Mutational analysis of a minibinder against ribonuclease VapC

The target is ribonuclease VapC from Actinomycetes: MTAVFIDSTILLHAAGGDHAMRAPSRRWLEAAASGGMALHASVEAGQEFLFHRLRKSTPEQATAQFGLIDGLITWHPFDEEVLRRSVALAATGALGGRDAMHAATALAAGFTEIVSADRDFDKVPGLARRDPGDLPD

The starting binder has 67 residues: MREAYRKVRAVIEQVKDPRFAYFMLTVHEKRVTGMEASKAKDELLKLIRKWRRKFRKQIDALDAAEQ

All structures and outcomes described here are computed rather than measured.

The V15F/D17R/M24Q variant is predicted to perform far worse than the parent sequence, the best design so far, and is discarded. In the parent, the binder's loop residue Val15 rests on target Ala64 and Leu68, its Asp17 makes little contact, and its Met24, in helix 2, lies against target Leu68, Ile69 and Leu72. The variant cannot be placed reliably. Polar glutamine may suit this hydrophobic patch poorly, although its effect is not isolated.

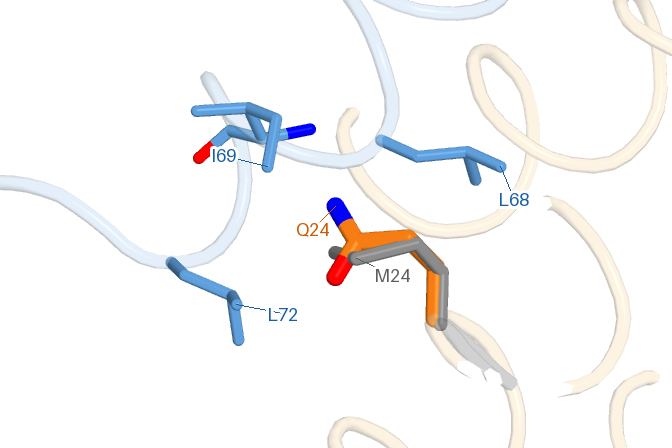
M24Q is overlaid on the parent's pose, with the old side chain gray, the new one orange and target Leu68, Ile69 and Leu72 blue. These views use one predicted model apiece and draw its polar contacts as dashes; the description keeps to bonds found in a majority of the models.

The V11M/K16S/F23Y change greatly hurts predicted binding. Beforehand, binder Val11 in helix 1 meets target Ala64, Gly67 and Leu68, binder Lys16 meets target Gln61, and binder Phe23 in helix 2 covers target Ala14, Arg26, Leu29 and Glu30. No dependable complex emerges to show which mutation is responsible.

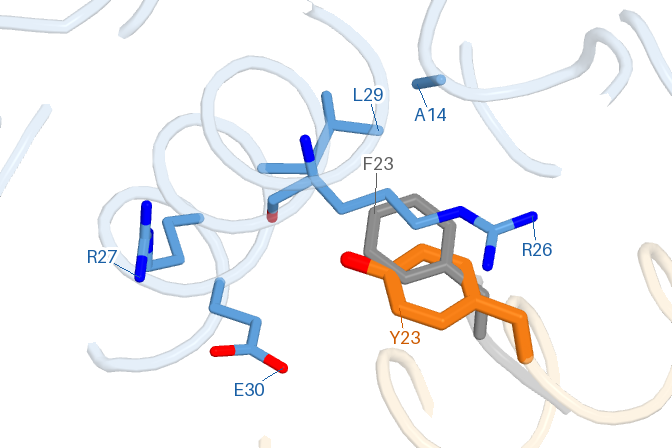
F23Y is shown beside target Ala14, Arg26, Leu29 and Glu30.

With M24R alone, the modelled binder falls far behind the parent sequence and has no settled position. Target Leu68, Ile69 and Leu72 accommodate methionine but probably cannot compensate for burying a charge.

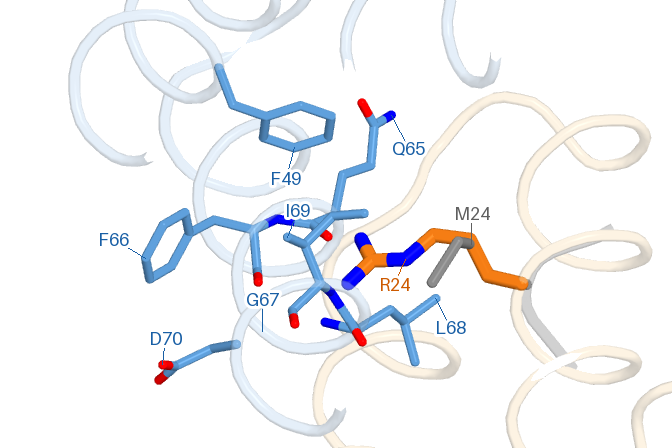
M24R is overlaid on the parent's pose near target Phe49, Leu68 and Ile69.

Against the target, the F20I/F23R/K30I form is predicted to perform worse than the parent sequence. These helix 2 mutations shift the pose. Binder residue 20 leaves target Ala15, Phe49, Gln65, Leu68 and Ile69 for Ser34, while binder Arg23 hydrogen-bonds to the backbone of target Ala33. Binder residue 30 moves from target Glu30 and Ala33 to Ala15 and Leu68. The new contacts apparently do not replace what the aromatic rings provide.

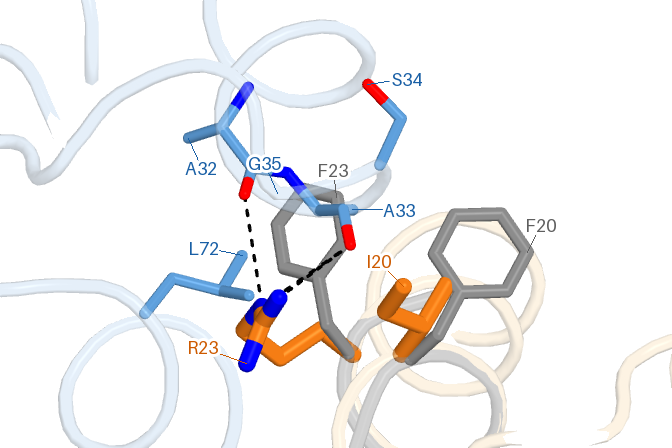
F23R and F20I appear near target Ala33, Ser34 and Leu72, with the parent overlaid on the new pose.

The K16E/R52K change helps predicted binding and is carried forward. Binder Glu16 keeps lysine's packing and backbone hydrogen bond with target Gln61, and binder residue 52, in helix 3, has no persistent target contact. The lower net charge may matter, but the contacts do not explain the gain.

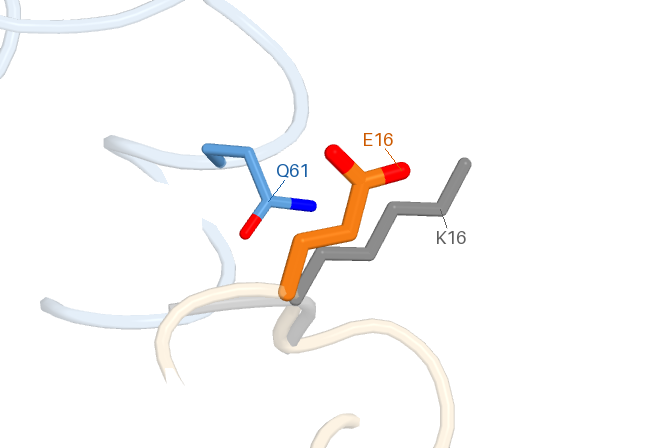
K16E is shown beside target Gln61.

With R31N, the computed standing is far below that of the new parent sequence. Binder Arg31, in helix 2, reaches target Ala33 and Leu72 and hydrogen-bonds to the backbone of target Gly71. The shorter asparagine yields no reliable pose, suggesting that this reach matters in the present sequence.

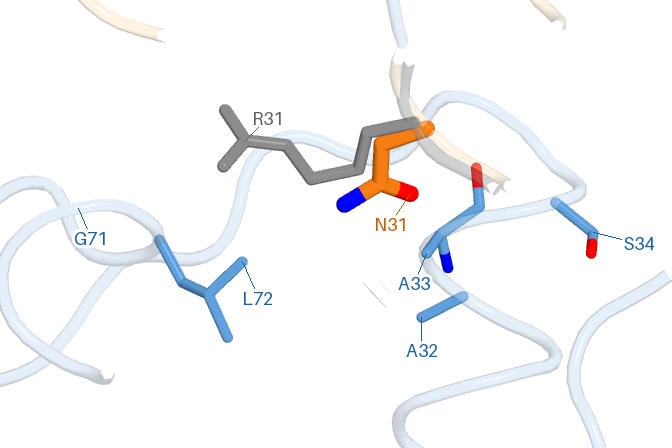
R31N is overlaid on the parent's pose near target Ala33, Gly71 and Leu72.

The F23P/K50E form is predicted to perform far worse than the parent sequence. Proline removes the binder's ring from target Ala14, Arg26, Leu29 and Glu30 and can strain a helix, while binder Lys50, in helix 3, has no lasting target contact. The pose becomes uncertain, and the two effects cannot be separated.

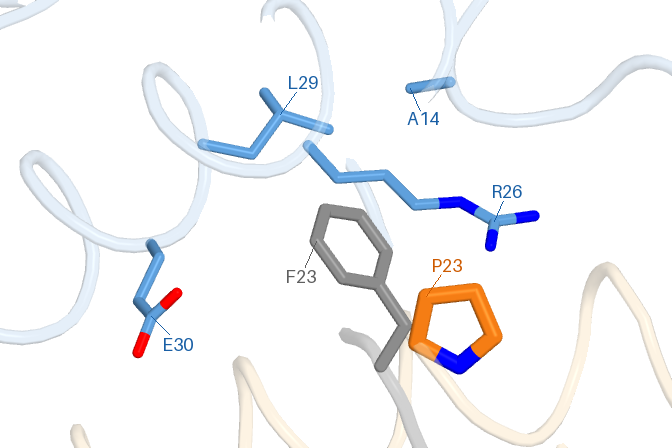
F23P is shown against target Ala14, Arg26, Leu29 and Glu30.

The F20N/A21V change severely hurts modelled binding and leaves no credible pose. In this parent, binder Phe20 sits against target Ala15, Gln65 and Leu68, whereas binder Ala21 only grazes that leucine. Exchanging a large nonpolar ring for a small amide is the likelier cause.

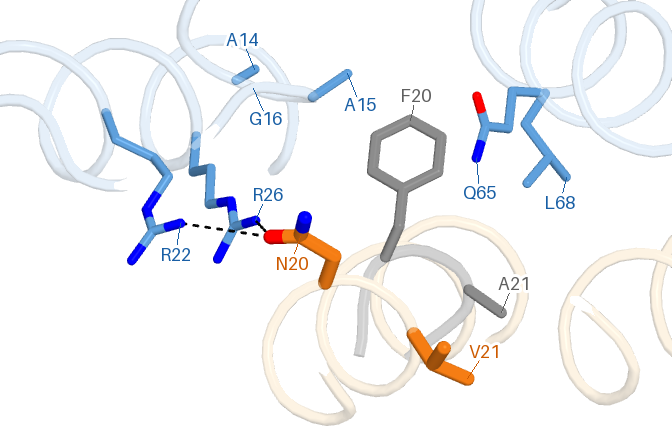
F20N and A21V are shown near target Ala15, Gln65 and Leu68.

With F23R alone, the binder is expected to underperform the parent sequence by a wide margin. It cannot be positioned reliably, perhaps because the mutation both removes the ring and brings positive charge near target Arg26.

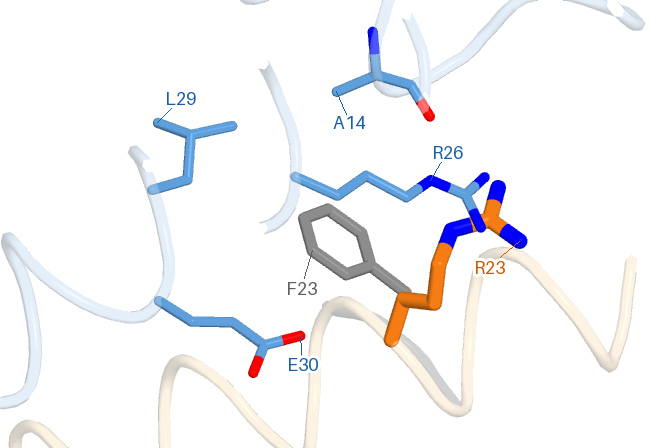
F23R is overlaid on the parent's pose beside target Ala14, Arg26, Leu29 and Glu30.

The K7H/R31I form performs worse than the parent sequence in the prediction. In helix 1, the salt bridge from binder Lys7 to target Asp70 becomes a hydrogen bond from the mostly neutral histidine. Binder Ile31 keeps target Ala33 but loses Gly71 and Leu72. Either loss could outweigh a new contact between binder Lys30 and target Ser34.

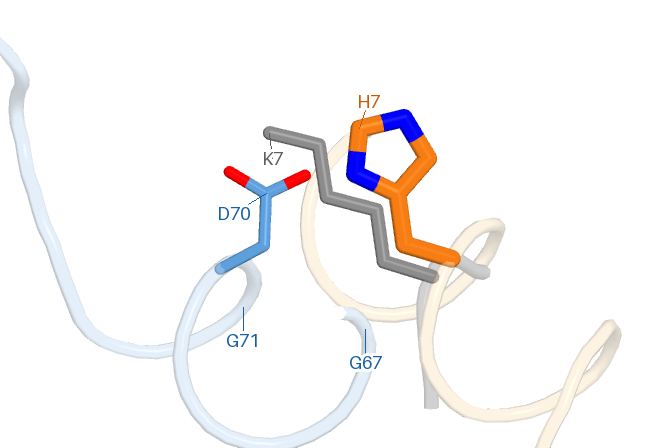
K7H is shown beside target Gly67, Asp70 and Gly71.

The F23P/R31N/L44F change helps predicted binding and gives the next parent sequence. Binder Pro23 retains only target Arg26, binder Asn31 merely brushes target Ala33 and Met37, and binder Phe44, in helix 3, has no stable target contact. Elsewhere, the binder gains a salt bridge from Asp17 to target Arg53 and packing from Phe20 to target Ile69, while target Leu68 exchanges binder Val11 and Val15 for Val8. Since F23P and R31N both occur in much poorer variants, their effects appear to depend on context. The helices may settle differently, but no single mutation can be credited.

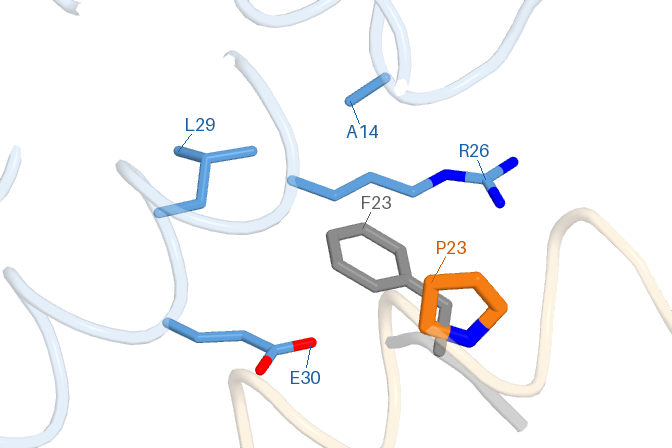
F23P is shown with target Ala14, Arg26, Leu29 and Glu30.

With A4R/E16Y, the modelled binder ranks far below the parent sequence. Binder Arg4, in helix 1, keeps alanine's contact with target Gly71 and adds a hydrogen bond to its backbone, while binder Tyr16 preserves the contacts with target Gln61. Binder Ile12 loses target Leu68, but this hardly explains so large a decline.

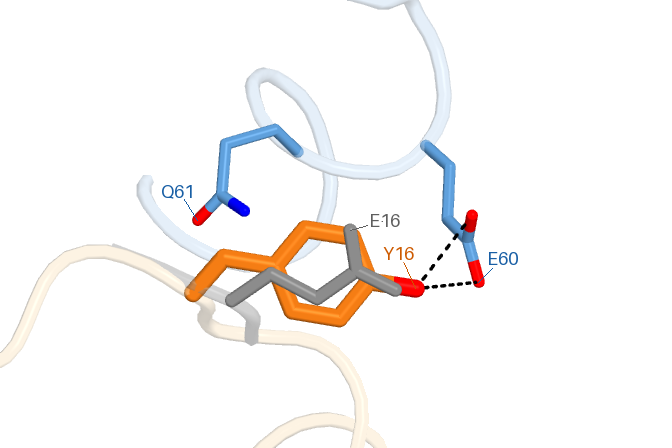
E16Y is shown beside target Glu60 and Gln61.

The V15A/E16K/F20R form is predicted to perform far worse than the parent sequence, with no trustworthy pose. Alanine offers less surface to target Ala64, lysine reverses the charge beside target Gln61, and arginine replaces the ring lying against target Phe49, Leu68 and Ile69. Charge in that nonpolar site is a plausible cause, though it is not tested alone.

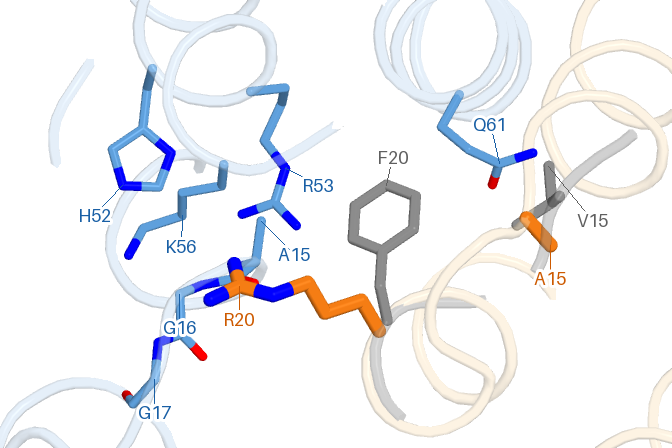
F20R and V15A are overlaid on the parent's pose near target Ala15, Arg53 and Gln61.

The V15I change helps predicted binding and is retained. Valine in this binder loop touches only target Ala64, whereas isoleucine also reaches Gln65 and Leu68. The extra carbon probably fills a small gap while preserving the branched, hydrophobic character.

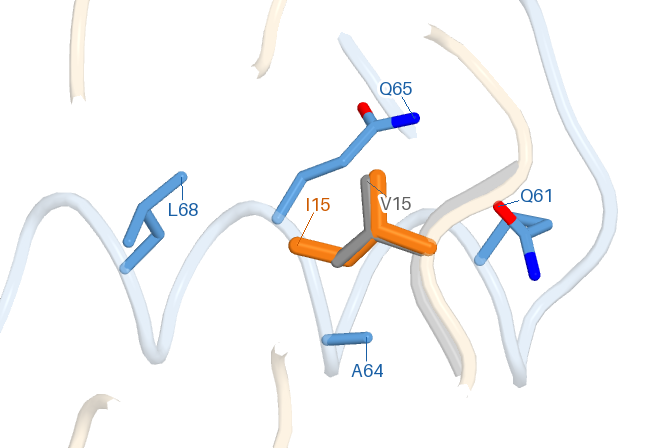
V15I is shown against target Gln61, Ala64, Gln65 and Leu68.

With E16N/A21L/K30Y, computed binding falls far short of the parent sequence. Contacts at binder positions 16 and 21 are unchanged, but binder Tyr30 trades target Glu30 for Ser34. Although binder Val11 regains target Leu68, binder Ala4 loses target Gly71 and binder Lys7 loses its salt bridge to target Asp70. Disengagement from both acidic residues may contribute.

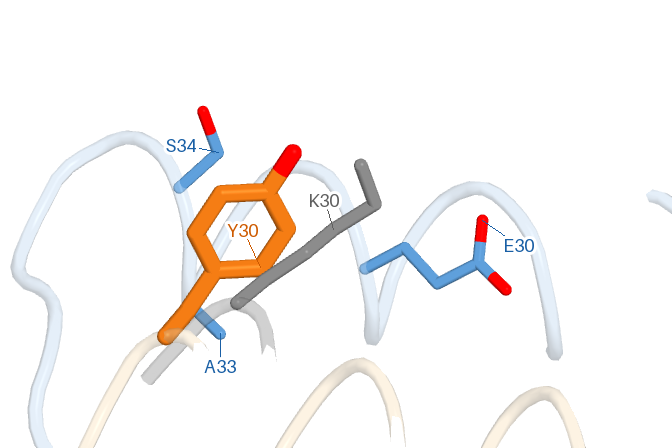
K30Y is shown beside target Glu30, Ala33 and Ser34.

The E16K/N31R form is predicted to perform on a par with the parent sequence and is not adopted. Binder Lys16 keeps the contacts with target Gln61, and binder Arg31 recovers its hydrogen bond to the backbone of target Gly71. These reversions either matter little here or offset each other.

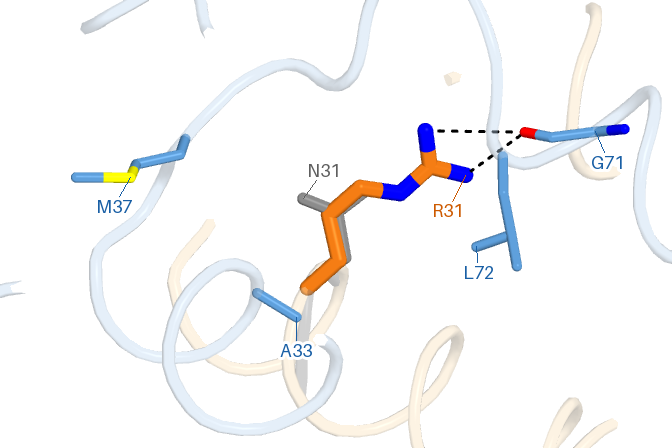
N31R is shown near target Ala33, Met37, Gly71 and Leu72.

The K30F change sharply hurts predicted binding and leaves the pose unresolved. Binder Lys30 lies against target Glu30 and Ala33, where a flexible, positive side chain probably fits better than a rigid, uncharged ring.

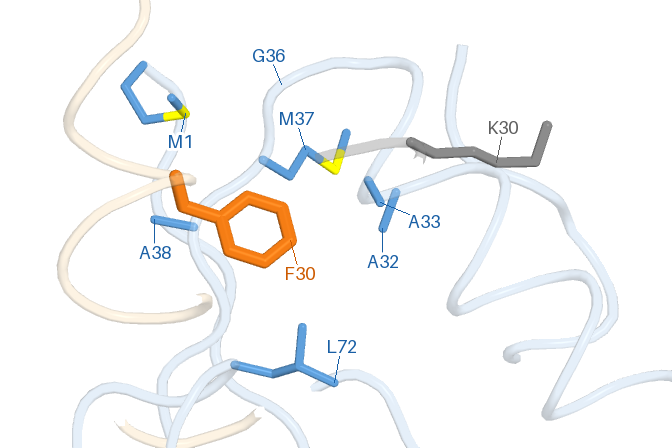
K30F is overlaid on the parent's pose near target Ala33, Met37 and Leu72.

The best design carries V15I/K16E/F23P/R31N/L44F/R52K and is predicted to bind far better than the starting binder: MREAYRKVRAVIEQIEDPRFAYPMLTVHEKNVTGMEASKAKDEFLKLIRKWKRKFRKQIDALDAAEQ

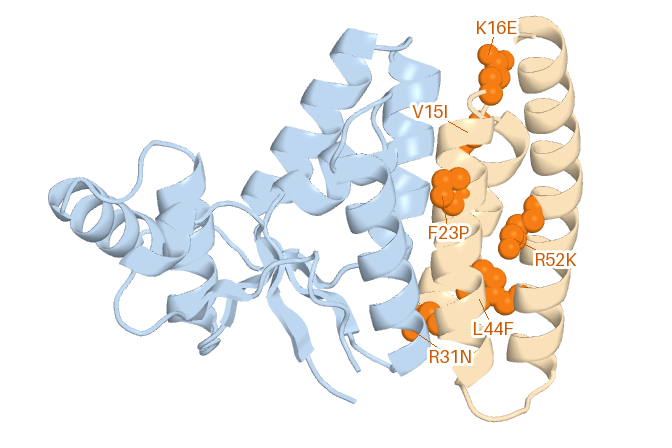
The final complex is shown with the target pale blue, the binder pale orange and the mutated side chains as orange spheres.

The predictions favor a binder that covers the target's Ala64, Leu68, Ile69 and Leu72 with nonpolar side chains. This calls for an aromatic ring at binder position 20, methionine at 24 and isoleucine rather than valine at 15, supported by binder Val8, Val11, Ile12 and Val27. Around this patch they favor complementary charges, with binder Lys7, Asp17 and Lys30 facing target Asp70, Arg53 and Glu30, respectively. Hydrogen bonds join the binder backbone at positions 14 and 16 to target Gln61, and binder His28 to the backbone of target Leu68.

The predictions disfavor polar or charged residues at binder positions 20 and 24, aromatic residues at 30, and variants that lose the salt bridge at 7. Proline at 23 and asparagine at 31 are favored when introduced together with Phe44, so neither should be assumed to transfer alone to another sequence.